# Designing a minibinder for a TfoX/Sxy family protein

The target is a TfoX/Sxy family protein from Hyphomicrobiales.

Target sequence: MLDEDFLFEVFGPFGRVRLKRMFGGRAIYLDGLVVALEIGEVVYLKADAVTEDAFRDEGLDQFVYEAKGRVVRLPYWRCPEAAFDDAEALRPWIERARGASLRAEAAKAAKGPPKPRGPAKRPKSKTTPGSGQPTA

Starting binder: HEEEAAEDAAKMERFMRLFERFMEVMERAAGAAGADNDYIFEEAQELFQLYFDDLLELAMMDGDEREERLERLLEAMERELRRRQ

This is the structural model for those sequences.
């Protein structure tokens, strides 16, 4: 389990940090975009087909999860730990994660209009992505 | 503290059930197109990665609102699978 103060220090230079507890760790948001997951004291950055080669070239592993006898690959790859102490070394990785998150949102929006915030019901309550802390 | 661990286990179980429902929808849509299981898994993996953060959010939500939003999410995923055929 990583200290919350550490996560705020590492990600803080890049925007407004929000942590949401999830099972097995935390989701890390910058300015409302999910950019990372912390699972088992390891930070994984959001990636996609545009950015995943940068991780492969550095030998950084993708997070995988077994479900129902299948290996499921999450869109999250290990952050280079050497970059945690140097915001300028981390910056290109954060920008890749931000880009992957923005591309995912854009792709989903292109398939149909956004859901309306209907007044008839309270369709959204205080639910924000990534709250879950699966640490023991 | 122990309550937090129990909540995390419950959230994991919910995420696993949501993933199973996602796979059922993908298999149903691909079956209508005549696809086999290996094809379904590859397409499901791509869509799972695209919608993963939404599925994670749904796993963290309260029960009643979750089901309605899950149905809408699964419809969007099914639509996308059809477009890729």
């Amino acid at each position: 389990m990583l200290d919350e103060d550490f996560l705020f220090e590492v990600f803080g230079p890049f925007g407004r940090v929000r942590l949401k507890r999830m099972f097995g760790g935390r989701a890390i948001y910058l300015d409302g975009l999910v950019v990372a997951l912390e699972i088992g004291e390891v930070v994984y950055l959001k990636a996609d087909a545009v950015t995943e080669d940068a991780f492969r070239d550095e030998g950084l592993d993708q997070f995988v999860y077994e479900a129902k006898g299948r290996v499921v690959r999450l869109p999250y790859w290990r952050c280079p730990e050497a970059a945690f102490d140097d915001a300028e070394a981390l910056r290109p990785w954060i920008e890749r994660a931000r880009g992957a998150s923005l591309r995912a949102e854009a792709a989903k929006a292109a398939k149909g209009p956004p859901k309306p915030r209907g007044p008839a019901k309270r369709p959204k309550s205080k639910t924000t992505p990534g709250s879950g802390q699966p640490t023991a | 503290h122990e309550e937090e661990a129990a909540e995390d286990a419950a959230k994991m179980e919910r995420f696993m059930r949501l993933f199973e429902r996602f796979m059922e929808v993908m298999e149903r849509a691909a079956g209508a197109a005549g696809a086999d299981n290996d094809y379904i898994f590859e397409e499901a993996q791509e869509l799972f990665q695209l919608y993963f953060d939404d599925l994670l959010e749904l796993a963290m939500m309260d029960g009643d609102e979750r089901e309605e939003r899950l149905e809408r999410l699964l419809e969007a995923m099914e639509r996308e699978l059809r477009r890729r055929q």

All structures here are computed rather than measured, so read every effect on binding as a prediction.

## 1. K11Q/F41Y/L56M

Q: Binder Lys11 touches target Phe23, binder Phe41 grazes target Val71, and binder Leu56 meets target Met22 and Phe23. Is K11Q/F41Y/L56M predicted to bind less or more avidly than the starting design?

A: More avidly, and all three swaps are kept. The binder repositions: Gln11 hydrogen-bonds to the target's Phe23 backbone, Tyr41 meets target Arg70, and Met56 reaches target Met22, Ala27 and Leu37. Flexible methionine may suit this greasy patch, but no swap can be credited alone.

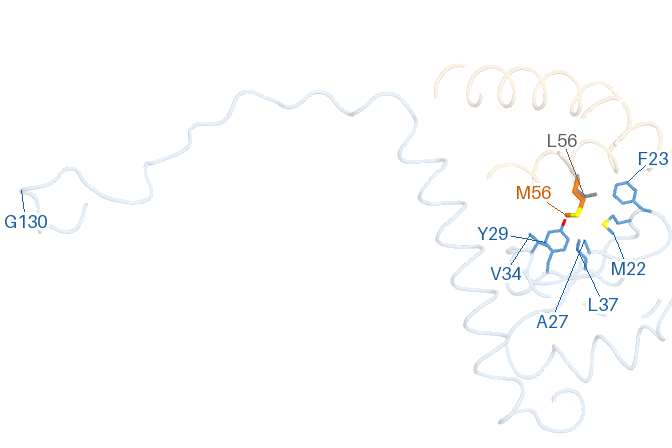
L56M, with the old side chain gray, the new one orange, and target residues including Met22, Ala27 and Leu37 blue. Here and below, any dashes link polar atoms that lie close in one sampled model; the text follows the consensus of the predictions, so the two can differ.

## 2. E20S

Q: Glu20, in the binder's first helix, forms a salt bridge with target Lys68. Would E20S be preferred over the best design so far?

A: No; predicted binding is about equal, and Glu20 stays. The binder shifts and serine finds no lasting partner, suggesting that the salt bridge contributes little.

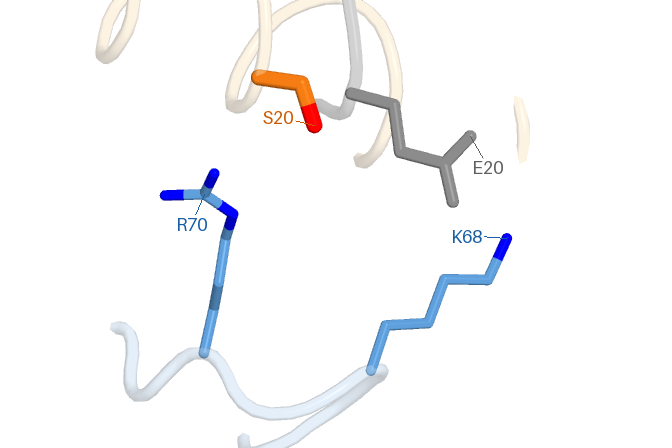
E20S beside target Lys68 and Arg70.

## 3. F15M

Q: The binder's first-helix Phe15 rests against target Phe23. Is the target expected to be bound less tightly after F15M?

A: No, more tightly in the model, so the swap carries forward. Met15 still touches target Phe23, while binder Phe19 trades target Val72 for Tyr65 and Leu74, and binder Met23 also reaches Tyr65. Replacing a rigid ring with a flexible chain probably lets the helix settle better.

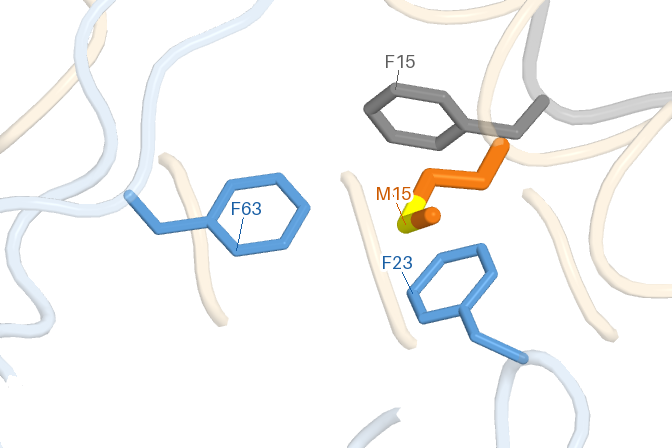
F15M beside target Phe23 and Phe63.

## 4. A76Q

Q: Ala76, in the binder's third helix, touches target Pro114. Does the A76Q mutant bind less or more avidly in the model?

A: Less avidly, by prediction, and it is dropped. Gln76 only brushes target Gly112 and Pro113, and binder Phe19 and Met23 leave target Tyr65. The longer polar side chain may nudge the whole binder aside.

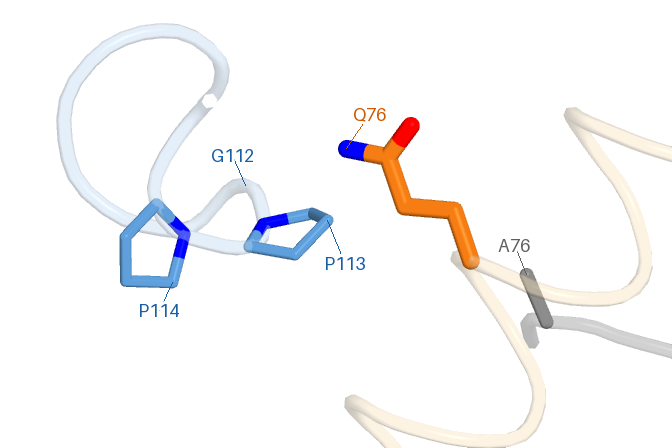
A76Q near target Gly112, Pro113 and Pro114.

## 5. E27L/R83Y

Q: The binder's first-helix Glu27 pairs with target Arg70, while its third-helix Arg83 has no regular partner. Would E27L/R83Y be preferred for engaging the target?

A: No, the best design so far is predicted to bind better and stays. Neither new residue holds the target, and binder Met23 slips off target Tyr65 and Val72. Losing the salt bridge is a plausible cause, though R83Y may contribute.

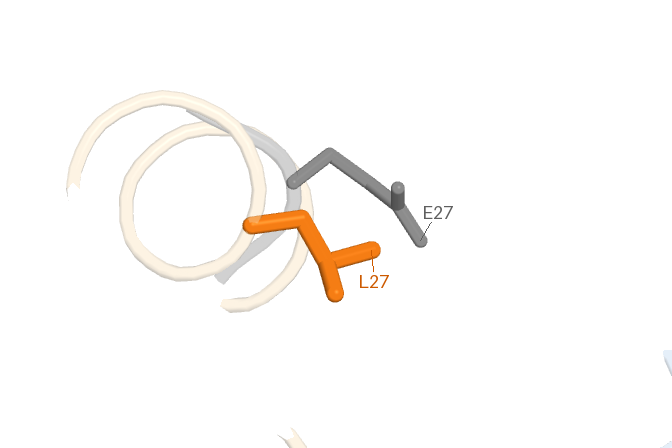
E27L, with the old binder overlaid on the new pose and no target residue close enough to draw.

## 6. D8N/E20D

Q: In the first helix, binder Asp8 pairs with target Arg21 and touches Gly24, while binder Glu20 now grazes target Tyr65. Will modelled binding be less tight after D8N/E20D?

A: Yes, it is predicted to be far weaker, and neither swap is kept. Neutral Asn8 loses the salt bridge but touches target Phe23 and hydrogen-bonds to the Gly24 backbone; binder Asp20 pairs with target Lys68. Binder Phe19 and Met23 leave target Tyr65, and the losses apparently outweigh the gains.

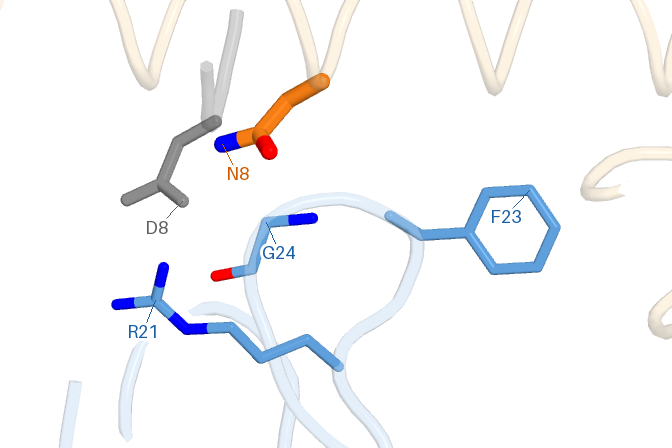
D8N beside target Arg21, Phe23 and Gly24.

## 7. F19W

Q: Binder Phe19, in the first helix, lies against target Tyr65 and Leu74. Should we expect F19W to bind less or more avidly?

A: Less avidly, the model says, so Phe19 stays. Trp19 meets target Val72 instead, and binder Met23 loses target Tyr65 and Val72. The larger ring probably cannot fit where phenylalanine sits.

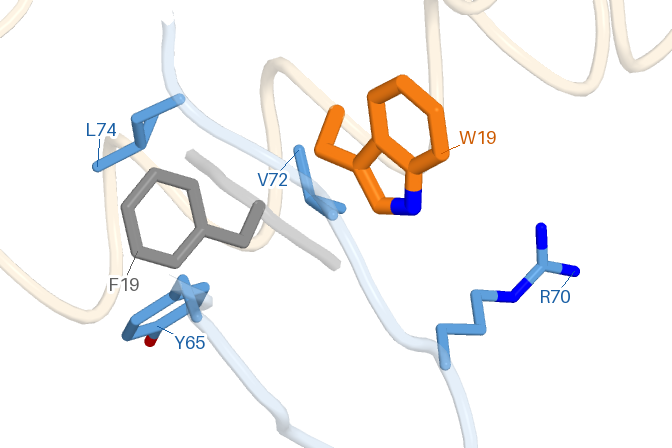
F19W among target Tyr65, Arg70, Val72 and Leu74.

## 8. F48V/M56Y

Q: In the second helix, binder Phe48 contacts target Val72, and binder Met56 contacts target Met22, Phe23 and Leu37. Would F48V/M56Y be preferred?

A: No, the best design so far has far better predicted binding and stays. Both new residues keep those partners, but the binder moves and its Met23 leaves target Tyr65 and Val72. Valine may underfill one site, or tyrosine may crowd the other.

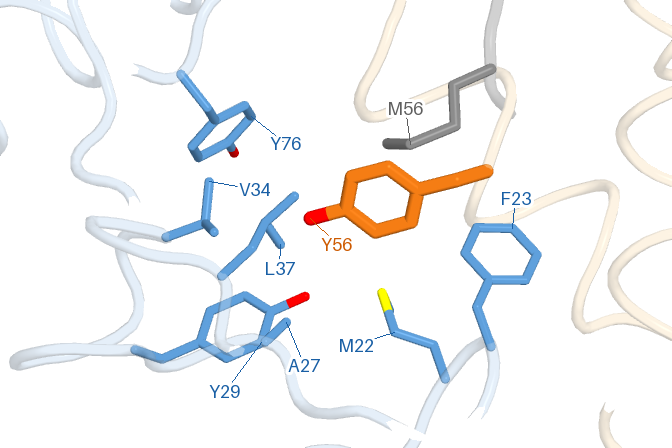
M56Y among target residues including Met22, Phe23 and Leu37.

## 9. M23N/Q45V/R72D

Q: Binder Met23 touches target Tyr65, Arg70 and Val72; binder Gln45 hydrogen-bonds to the backbone of target Val71 and Arg73; binder Arg72 lacks a stable contact. Will M23N/Q45V/R72D loosen the predicted grip?

A: Yes, computed binding weakens, and the mutant is set aside. Asn23 merely skims target Arg70, Asp72 skims target Pro114, and Val45 disengages. Asparagine offers little hydrophobic surface and valine's side chain cannot hydrogen-bond to a strand, so either could explain the decline.

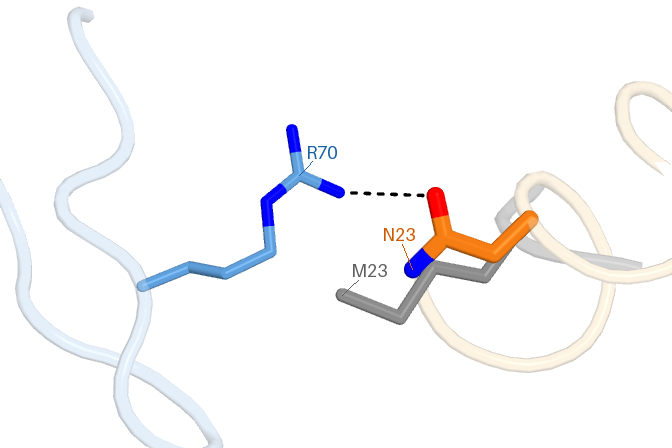
M23N near target Arg70, with the old binder overlaid on the new pose.

## 10. E24D

Q: The binder's first-helix Glu24 makes no consistent target contact. Is E24D predicted to bind less or more avidly?

A: About equally in the model, so Glu24 stays. Asp24 also lacks a partner, and shortening a free side chain while keeping its charge probably changes little.

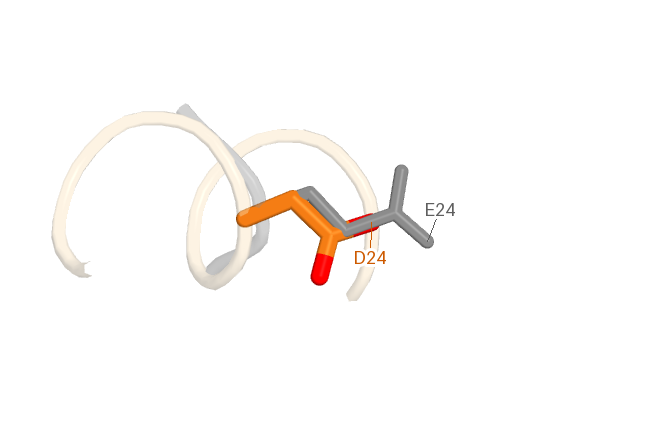
E24D, with no target residue near enough to show.

## 11. E20H/A59V

Q: Binder Glu20 grazes target Tyr65, and the binder's second-helix Ala59 has no lasting contact. Would E20H/A59V be preferred over the best design so far?

A: Yes, it is predicted to bind better, and both swaps carry forward. His20 leans against target Tyr65 and hydrogen-bonds to it, Val59 brushes target Phe23, and binder Phe19 adds target Val72. Histidine's polar ring seems well suited to tyrosine, although its effect is not separated from valine's.

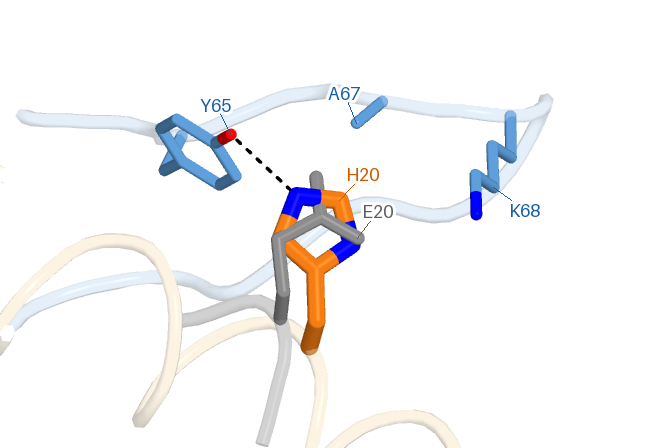
E20H beside target Tyr65, Ala67 and Lys68.

## 12. M60K/D62G/R72Y

Q: The binder's second-helix Met60 touches target Lys20, Met22 and Phe23; its loop residue Asp62 is unengaged; its third-helix Arg72 grazes target Pro116. Is looser binding expected after M60K/D62G/R72Y?

A: Yes, much looser by prediction, and the swaps are dropped. Lys60 retains only target Met22, Gly62 remains unengaged, and Tyr72 meets target Pro113 and Pro116. A positive charge may suit the greasy patch beside target Lys20 poorly, and glycine may also loosen the binder's loop.

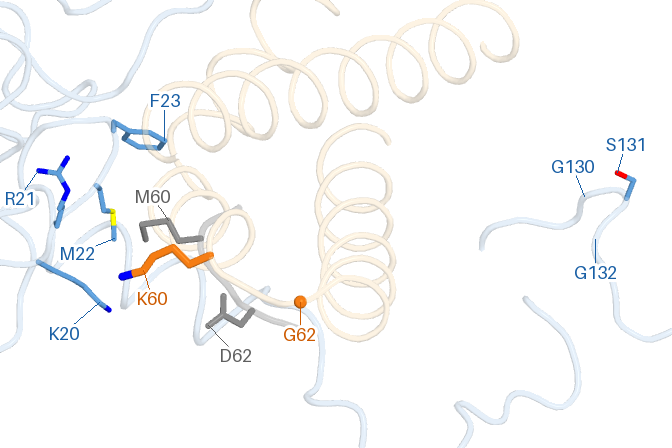
M60K/D62G with target residues including Lys20, Arg21, Met22 and Phe23.

## 13. M16L/M60N/E80V

Q: Binder Met16 touches target Tyr65, binder Met60 covers target Lys20, Met22 and Phe23, and the binder's third-helix Glu80 pairs with target Lys111. Does M16L/M60N/E80V bind less or more avidly in the model?

A: Far less avidly, as computed, so it is not kept. Leu16 still meets target Tyr65, but Asn60 hardly reaches target Arg21 and Met22, and Val80 loses the salt bridge. Reduced hydrophobic cover and lost charge pairing may both matter.

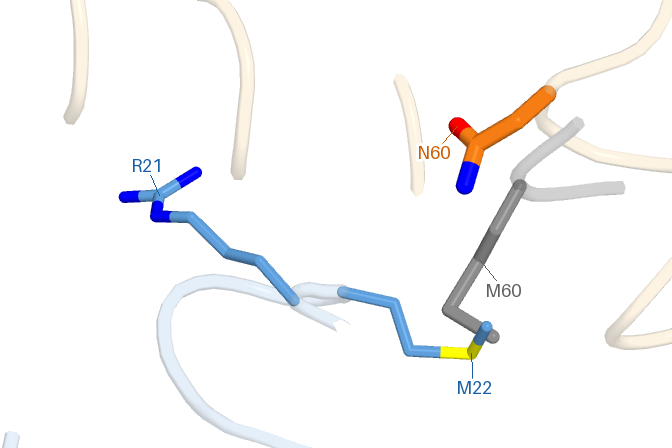
M60N near target Arg21 and Met22, with the old binder overlaid on the new pose.

## 14. F19Y

Q: Binder Phe19 now nestles among target Tyr65, Val72 and Leu74. Would F19Y be preferred for engaging the target?

A: No, predicted binding is far better with Phe19, which stays. Tyr19 keeps only target Val72, and binder His20 and Met23 separate from target Tyr65. As with tryptophan, extra bulk and polarity seem to suit this hydrophobic site poorly.

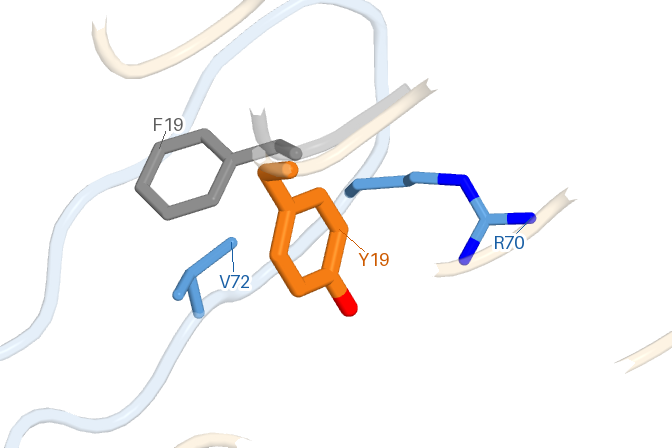
F19Y near target Arg70 and Val72, with the old binder overlaid on the new pose.

## 15. Q49N

Q: The binder's second-helix Gln49 hydrogen-bonds to target Gln62 and lies along Arg73, Leu74 and Pro75. Will the modelled hold be less tight after Q49N?

A: Yes, predicted binding is weaker, and Gln49 stays. Asn49 retains only target Pro75, and binder His20 loses target Tyr65. One carbon shorter, the side chain probably cannot reach target Gln62.

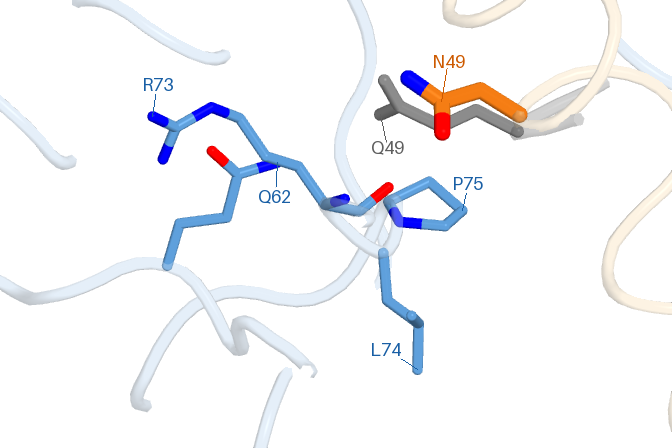
Q49N beside target Gln62, Arg73, Leu74 and Pro75.

## 16. M16L/F48W

Q: The binder's first-helix Met16 touches target Tyr65, and its second-helix Phe48 touches target Val72. Is M16L/F48W expected to bind less or more avidly?

A: Far less avidly in the model, and it is dropped. Both residues keep their partners, but the binder shifts, its Phe19 losing target Leu74 and its His20 losing target Tyr65. Bulky tryptophan or branched leucine may disturb the fit; neither is tested alone.

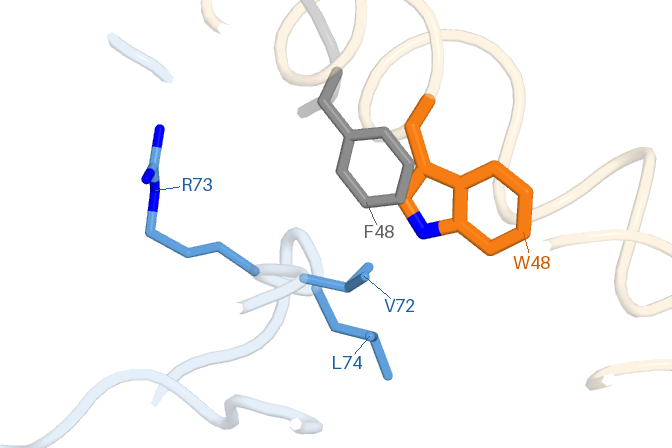
F48W beside target Val72, Arg73 and Leu74.

## What this target wants from a binder

The best design overall is mutant 11, which carries K11Q/F15M/E20H/F41Y/L56M/A59V. It is predicted to bind far better than the starting design, with a confidently modelled interface.

Final binder: HEEEAAEDAAQMERMMRLFHRFMEVMERAAGAAGADNDYIYEEAQELFQLYFDDLMELVMMDGDEREERLERLLEAMERELRRRQ

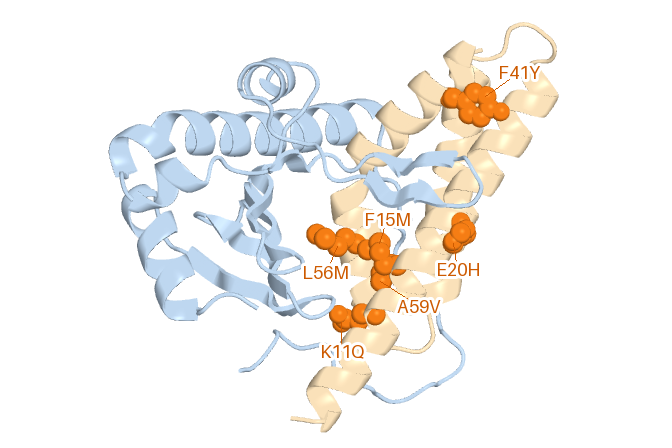
The final complex, with the target pale blue, the binder pale orange, and side chains that differ from the start as orange spheres.

The predictions favor close hydrophobic cover of two target patches. Around target Met22 and Phe23, they favor flexible methionines at binder positions 15, 56 and 60, though only position 15 is tested alone. Around target Tyr65, Val72 and Leu74, they favor phenylalanine at binder positions 19 and 48, methionine at 16 and 23, and histidine at 20. Most mutants with weaker predicted binding lose contacts with target Tyr65, even when the swap lies far away.

Polar contacts frame these patches. The favored design places glutamine at binder positions 11 and 45 to bond with the target backbone, and at 49 to reach target Gln62. Acidic residues at binder positions 8, 27 and 80 pair with target Arg21, Arg70 and Lys111. Binder Phe52 and Asp53 both engage target Tyr76, but remain untested.

The predictions argue against enlarging the ring at binder position 19, shortening Gln49 or putting glutamine at 76. Less certainly, because those swaps come in groups, they also disfavor polar residues at 23 and 60, resizing Phe48, and removing the charges at 8, 27 and 80.